Nanobody variants against a bacterial sigma factor 54 DNA-binding domain protein

The target is a bacterial RNA polymerase sigma factor 54 DNA-binding domain-containing protein.

Target sequence: MVNKDGDEISTIEIKKTLKLIIESEDKAKPLSDIELSENLSNKGYKVARRTVSKYREQLDIPVARLRKELQ

Starting nanobody, numbered sequentially rather than by an antibody scheme: EVQLVESGGRLVRTGGSLRLSCAASGRIDSTDWLGWFRQAPGKEREVVAAIKWGGRTGWHADFVKGRFTISRDNAKNTVYLQMNSLKPEDTAVYYCAADKSKTDDDGDVYWGQGTQVTVSS

The predicted pose of the binder on its target:
């Protein structure tokens, strides 16, 4: 059984990591797409802001202003 | 331009259930987000739940997870908020919003007039 191209596996891993970062974020100060991009880079995933926005939308996760909760 | 009209808010007892409706007029694209916000007296408006118009599963604030469910009916151009296990802390004016911006910047956001939900002990 042949593994899929590294691109597909890498995308799945990046989306999983992105979801985890958002799940653990401070809900009073949710992370913008540029901040998410920076967080991914710190974890070794070089992902541009526009690609983060695309992946976040594919995961049905809204922008930061729709994730902000009062403390 | 989008116009939103909320309905369904009323007085309910603690533990009760209520469904809010938001009828939208105007164009809602599959990539737009619709959501529910609430504002209690003396507090800032806060997100309750949001759903992408083309999406299936909603995003819910942690404080309502397991109790509130956002859903949509594309044929009726309507979004709903099913509210279960209501608590006095849920007392607020509930607003529907349509967010047509896909960025973190201030964007094209349209608001309804609000509907009052009051939960008595």
């Amino acid at each position: 059984m042949v593994n899929k191209d590294g691109d597909e596996i890498s995308t799945i891993e990046i989306k999983k990591t992105l979801k985890l970062i958002i799940e653990s974020e401070d809900k009073a100060k949710p992370l913008s797409d540029i901040e998410l991009s920076e967080n991914l880079s710190n974890k070794g995933y070089k992902v541009a802001r526009r690609t983060v926005s695309k992946y976040r939308e594919q995961l049905d996760i809204p922008v930061a202003r729709l994730r902000k909760e009062l403390q | 331009e989008v116009q939103l009209v909320e309905s369904g808010g009323r007085l309910v007892r603690t533990g009760g259930s209520l469904r809010l409706s938001c009828a939208a007029s105007g164009r809602i694209d599959s990539t737009d987000w619709l959501g529910w916000f609430r504002q209690a007296p003396g507090k800032e408006r806060e997100v309750v739940a949001a759903i992408k118009w083309g999406g299936r599963t909603g995003w819910h604030a942690d404080f309502v997870k397991g109790r509130f469910t956002i859903s949509r009916d594309n044929a009726k151009n309507t979004v709903y908020l099913q509210m279960n296990s209501l608590k006095p802390e849920d007392t607020a004016v509930y607003y529907c919003a349509a967010d047509k911006s896909k960025t973190d910047d201030d964007g094209d956001v349209y608001w309804g007039q609000g509907t009052q939900v009051t939960v008595s002990s």

All structures and effects on binding described here are predicted by computation, and none has been measured.

Trial 1. The replacement K52R changes a CDR2 lysine that forms salt bridges with the target's E57 and D60 and a hydrogen bond to the backbone of E57. Predicted affinity rises, and this variant becomes the current lead. R52 pairs with D60 alone, while the backbones of binder residues R56 and T57 gain hydrogen bonds to that same aspartate. The binder's W33 loses its bond to E57, and its V47 stops touching target R67. Arginine's broad guanidinium group may help CDR2 settle around D60, which would outweigh those losses.

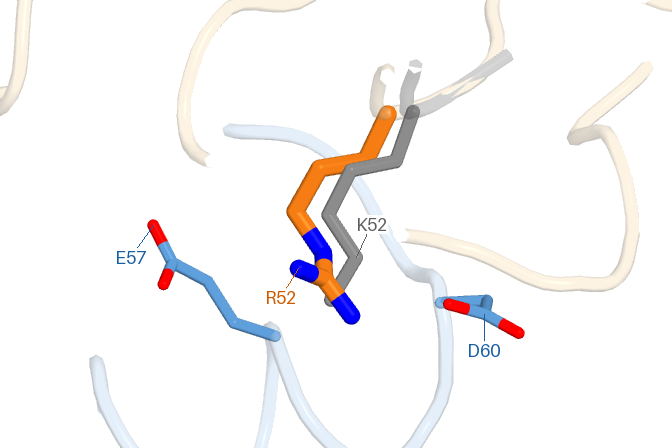
K52R beside target E57 and D60, with the old side chain in gray, the new one in orange and the target's residues in blue. The close-ups each come from a single predicted structure, whose polar contacts are dashed; a bond that most other predictions lack is treated as absent in the text.

Trial 2. In CDR3, T103S removes a methyl group from a threonine whose backbone hydrogen-bonds to target R65. Predicted affinity is about the same, and the current lead stands. Serine makes the same bond, probably because a contact through the main chain has little need of the methyl group.

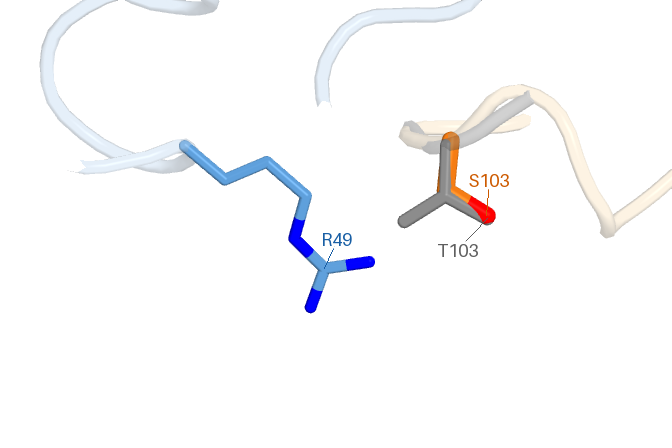
T103S, shown with target R49.

Trial 3. S101Q lengthens a small CDR3 side chain that hydrogen-bonds to target R65. The replacement is predicted to weaken binding and is not kept. Glutamine only grazes the target's E57, V63 and R65. Backbone bonds from binder T103 to R65 and from binder R56 to target D60 disappear, although new contacts form, including a bond from binder D104 to target S53. The longer side chain seems to fit poorly beside R65 and to disturb its neighbours.

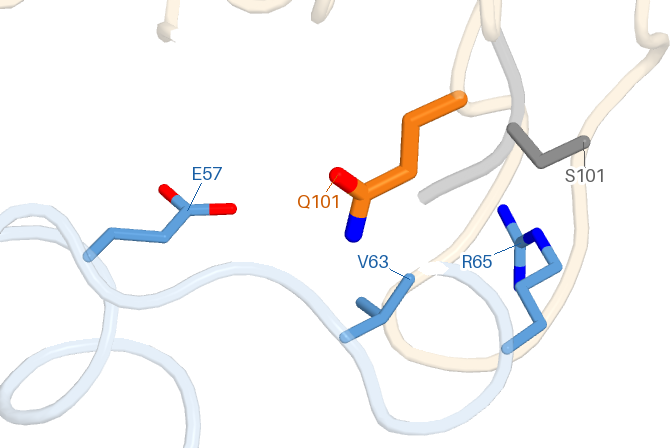
S101Q, shown with target E57, V63 and R65.

Trial 4. S101G removes the side chain of the same serine, including the hydroxyl available to target R65. Predicted affinity rises, so the current lead now carries K52R and S101G. Glycine makes only faint contact with R65, and no new interaction appears to explain the gain. Taken with the glutamine result, this suggests that room or backbone flexibility matters more here than a hydrogen bond.

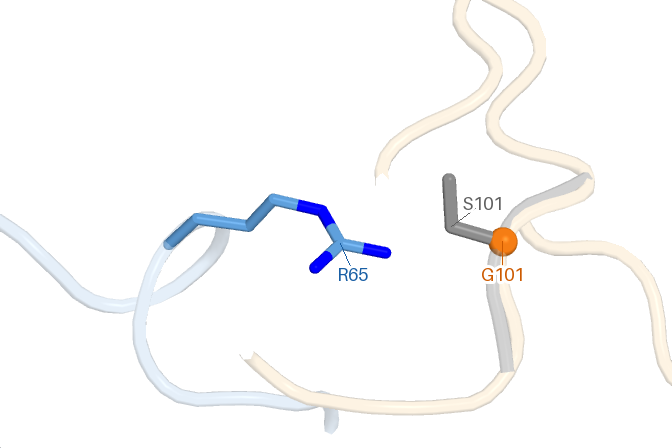
S101G, shown with target R65.

Trial 5. R52K returns lysine to CDR2 in place of the arginine that forms a salt bridge with target D60. Predicted affinity falls, and arginine stays. Lysine keeps the salt bridge and regains the bond to the backbone of target E57, but the backbone of binder T57 lets go of D60. Positive charge alone appears insufficient to support the full arrangement around this aspartate.

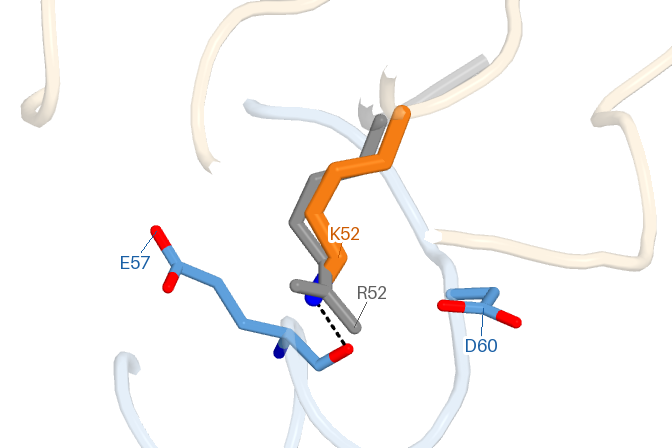
R52K, shown with target E57 and D60.

Trial 6. W33Y puts a smaller aromatic ring in place of the CDR1 tryptophan that lies against the target's D60, I61, P62 and L66. The change is predicted to weaken binding and is set aside. Tyrosine still meets P62 and L66 but no longer covers D60 and I61. The fused rings of tryptophan probably span this largely nonpolar patch in a way that a single ring cannot.

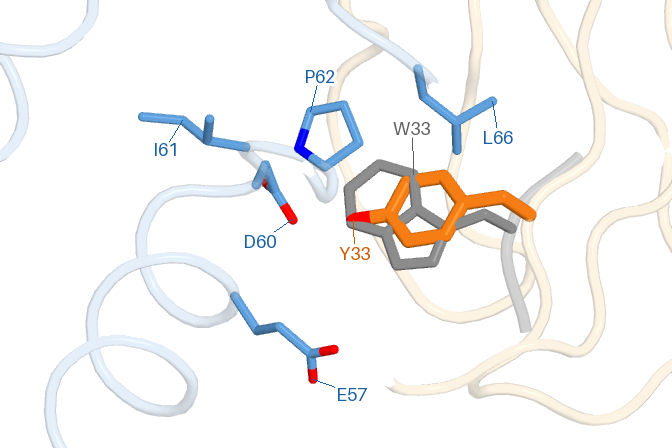
W33Y, shown with target E57, D60, I61, P62 and L66.

Trial 7. D105Y exchanges a CDR3 aspartate, which in the current lead only brushes target R65, for tyrosine. Predicted affinity holds roughly level, and the aspartate is retained. Tyrosine skims the target's S32, I34 and R65, while binder D99 loses its contact with target L66 and binder D106 its backbone bond to R65. Neither side chain engages the target closely, which may be why such different chemistries fare alike.

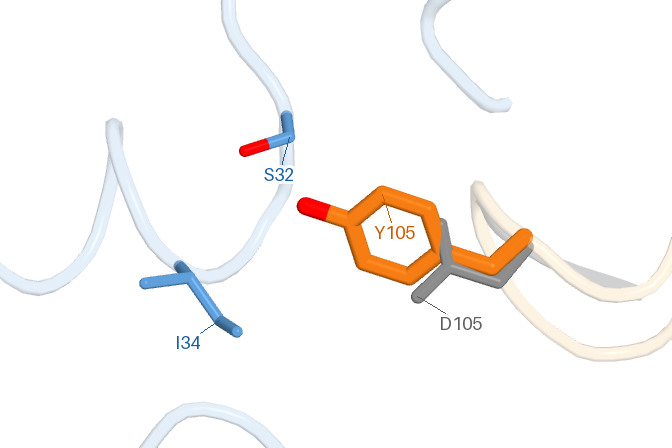
D105Y, shown with target S32 and I34.

Trial 8. T57W replaces a CDR2 threonine that hydrogen-bonds to target D60 through both its backbone and its side chain. There is little change in predicted affinity, and the current lead is unaltered. Tryptophan preserves the backbone bond and rests against D60. The added packing may offset the lost hydroxyl bond, or the backbone may simply supply most of what this position contributes.

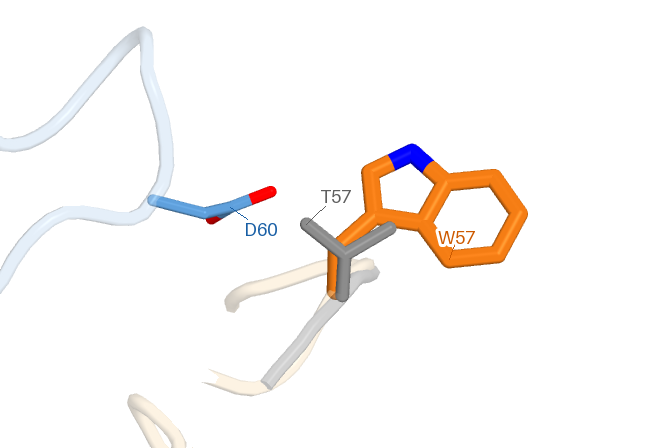
T57W, shown with target D60.

Trial 9. T103N places an amide side chain at the CDR3 position whose backbone bonds to target R65. Binding is predicted to be essentially unchanged, so threonine remains. Asparagine maintains that bond, though the one from the backbone of binder D106 to R65 is lost. With threonine, serine and asparagine performing alike, the position seems to act through its main chain and to accept various small polar residues.

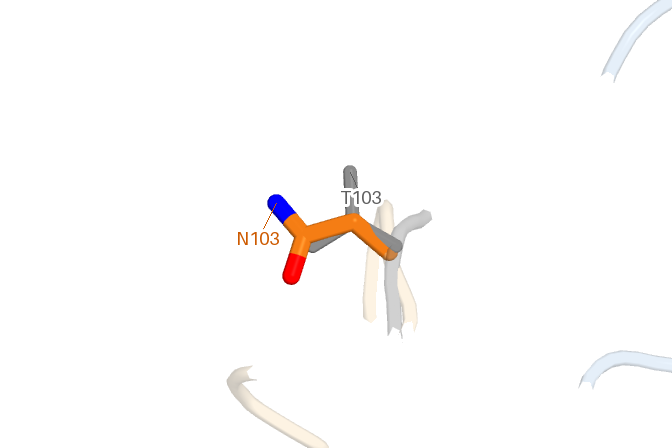
T103N, with no target residue near enough to be drawn.

Trial 10. D104H alters a closely engaged CDR3 residue: the aspartate touches target S32, hydrogen-bonds to the backbones of target D33 and A64, and bonds to R65 through its own backbone. It also sits near the like charge of D33. Predicted affinity falls, and the replacement is dropped. Histidine retains only the backbone bond to R65, and a new bond from binder G101 to R65 does not make up the difference. A compact carboxylate is well suited to accepting hydrogen bonds from backbone amides, a benefit that apparently exceeds any repulsion from D33.

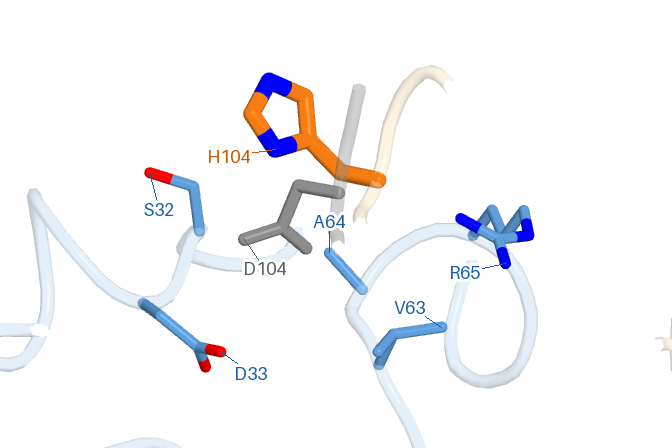
D104H, shown with target S32, D33, V63, A64 and R65.

Trial 11. G55Y adds an aromatic side chain at a CDR2 glycine that has only marginal contact with target D60. Predicted affinity falls steeply, and glycine is kept. Tyrosine engages D60 no better, while binder R56 and T57 lose their backbone bonds to it and binder W59 parts from target I22. New contacts arise in the framework, between binder K43, E44 and E46 and the target's K68 and L70. Glycine probably permits a loop shape that tyrosine cannot easily adopt, so a residue with almost no contact of its own can still govern how the binder sits.

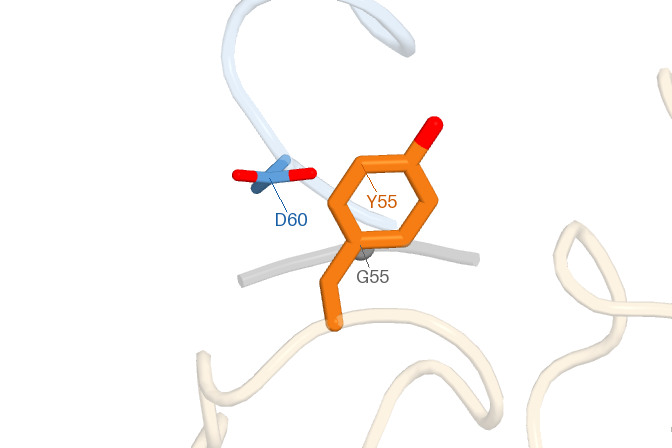
G55Y, shown with target D60.

Trial 12. G107V adds a branched side chain at a CDR3 glycine that has only marginal contact with target R65. The replacement is predicted to strengthen binding and joins K52R and S101G in the current lead. Valine fits against R65, with no other contacts changing. It likely supplies a nonpolar surface for the long arginine side chain, complementing the polar bonds that CDR3 already makes to it.

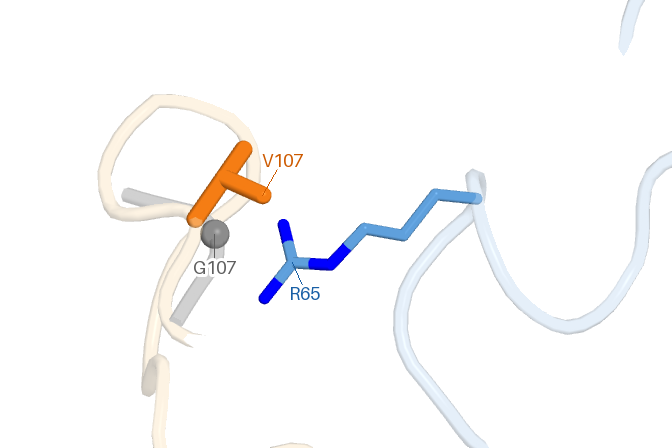
G107V, shown with target R65.

Trial 13. D104K reverses the charge of the CDR3 aspartate that contacts the target's S32, D33, A64 and R65, putting a positive residue where a negative one lies close to D33. Binding is predicted to weaken greatly, and the current lead stands. Lysine finds no lasting contact with the target, and binder T103 and D106 lose their backbone bonds to R65, although framework F63 gains contact with target E69. As with histidine, the likely cause is the loss of a short hydrogen-bond acceptor. Lysine's side chain cannot accept such bonds at all, and the surrounding loop appears to loosen.

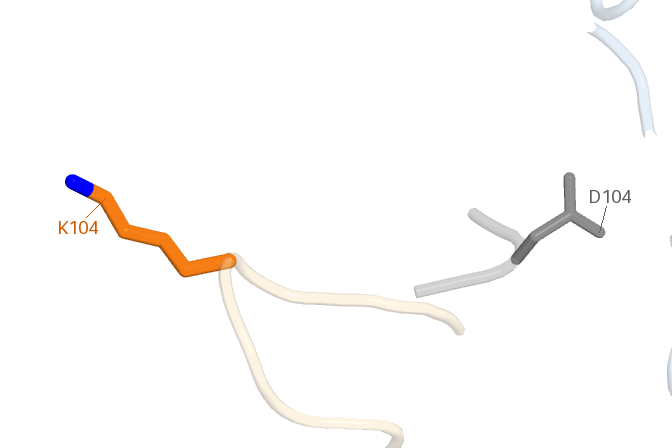
D104K, with the old binder laid onto the new pose and no target residue near enough to be drawn.

Trial 14. W33M substitutes a flexible nonpolar chain for the CDR1 tryptophan covering target D60, I61, P62 and L66. Predicted affinity falls sharply, so tryptophan stays. Like tyrosine, methionine reaches only P62 and L66. In addition, binder T57 loses its backbone bond to D60, while binder D105 gains a salt bridge with target R49. Both replacements point to a need for a broad, rigid ring system, which hydrophobic character alone does not meet.

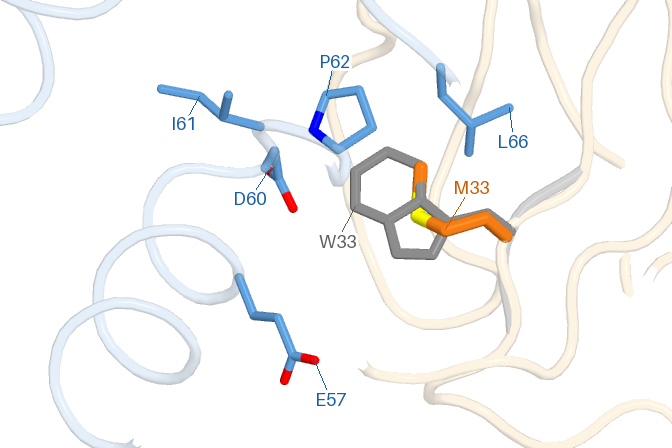
W33M, shown with target E57, D60, I61, P62 and L66.

Trial 15. W59Q puts a polar amide in place of the CDR2 tryptophan that nestles against the target's I22, I61, P62 and R67. A large fall in predicted affinity follows, and the variant is discarded. Glutamine makes only glancing contact with target D60 and P62. The backbone bonds from binder R56 and T57 to D60 vanish, as does the contact of binder V107 with target R65, though binder D105 again pairs with target R49. The tryptophan appears to be a hydrophobic anchor on which contacts in both CDR2 and CDR3 depend.

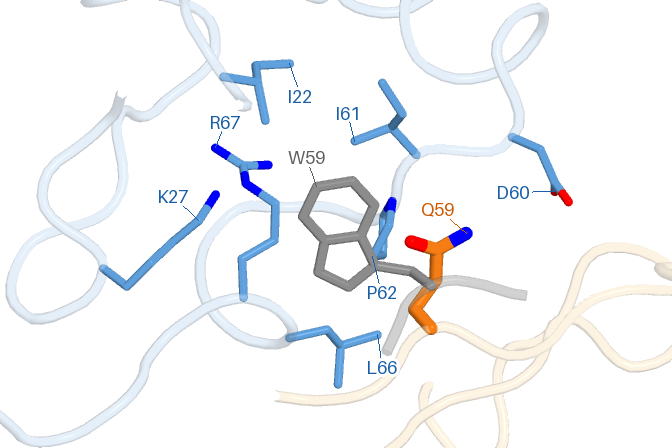
W59Q, shown with target I22, K27, D60, I61, P62, L66 and R67.

Trial 16. W59V keeps that position nonpolar but shrinks the side chain facing target I22, I61, P62 and R67. This too is predicted to weaken binding severely and is not carried forward. Valine touches only P62, and binder R56, T57 and V107 lose the same contacts as with glutamine. The D105 salt bridge and new framework contacts with target K68 and L70 do not compensate. Since polar and nonpolar substitutes both fare badly, the size and shape of tryptophan are probably what count.

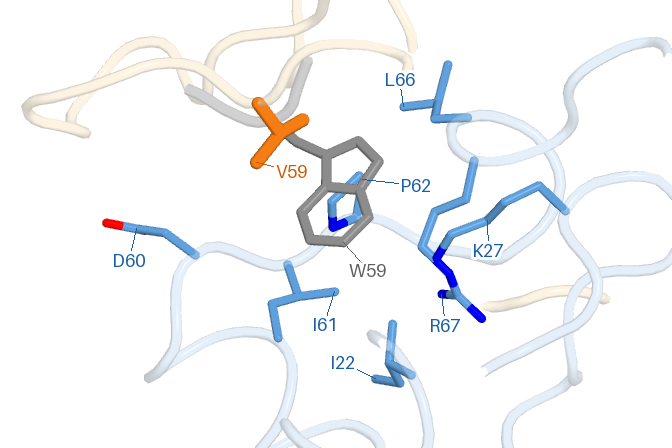
W59V, shown with target I22, K27, D60, I61, P62, L66 and R67.

Trial 17. T31Y enlarges a CDR1 threonine that lies just within reach of target E57. Predicted affinity falls, and threonine is retained. Tyrosine makes no consistent contact with the target and the rest of the interface is unchanged, so the contacts offer no clear explanation.

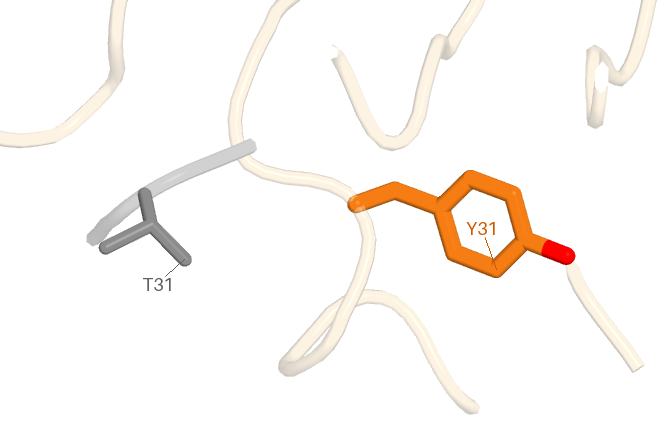
T31Y, with the old binder laid onto the new pose and no target residue near enough to be drawn.

Trial 18. R52K again exchanges the CDR2 arginine paired with target D60 for lysine, now in a binder that carries V107. The replacement is predicted to weaken binding, and the current lead keeps arginine. Lysine forms salt bridges with both E57 and D60 of the target and bonds to the E57 backbone, yet binder R56 and T57 lose their backbone bonds to D60. In every comparison at this position, arginine's advantage seems to lie in the bonds it allows its neighbours to make.

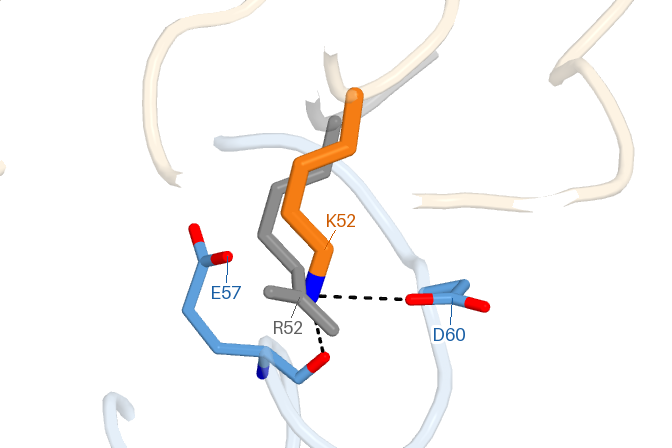
R52K, shown with target E57 and D60.

The best design overall is the lead from trial 12, which carries K52R, S101G and G107V. Its predicted affinity is far higher than that of the starting nanobody, and its interface is modelled with confidence.

Final sequence: EVQLVESGGRLVRTGGSLRLSCAASGRIDSTDWLGWFRQAPGKEREVVAAIRWGGRTGWHADFVKGRFTISRDNAKNTVYLQMNSLKPEDTAVYYCAADKGKTDDDVDVYWGQGTQVTVSS

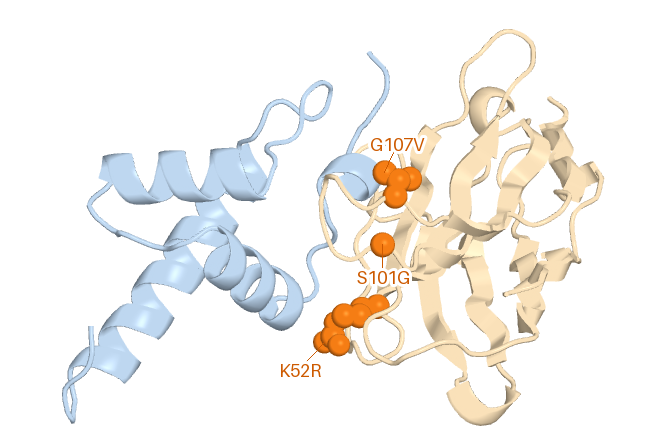
The whole final complex, with the target in pale blue, the binder in pale orange and the side chains that differ from the start as orange spheres.

The predictions favor a binder that covers the target's nonpolar surface around I61, P62 and L66 with tryptophans at positions 33 and 59, the latter also reaching target I22 and R67. Every smaller residue tried at these positions lowers predicted affinity, usually by a wide margin. Binder F37, V47 and A50 also surround L66, and other framework residues meet target E69 and L70, though no trial tests their importance.

The polar contacts centre on target D60 and R65. For D60, the predictions favor arginine over lysine at binder position 52 and glycine at 55, a combination that goes with backbone bonds from positions 56 and 57. Around R65, which forms a salt bridge with binder D99, they favor glycine at 101, valine at 107 for packing, and aspartate at 104 to bond to the nearby target backbone. Binder positions 57, 103 and 105 tolerate the replacements tried, without a predicted gain.

The changes to avoid, on these predictions, are shrinking either tryptophan, placing bulky residues at binder positions 31, 55 or 101, and exchanging D104 for histidine or lysine, even though the target's acidic D33 lies close by.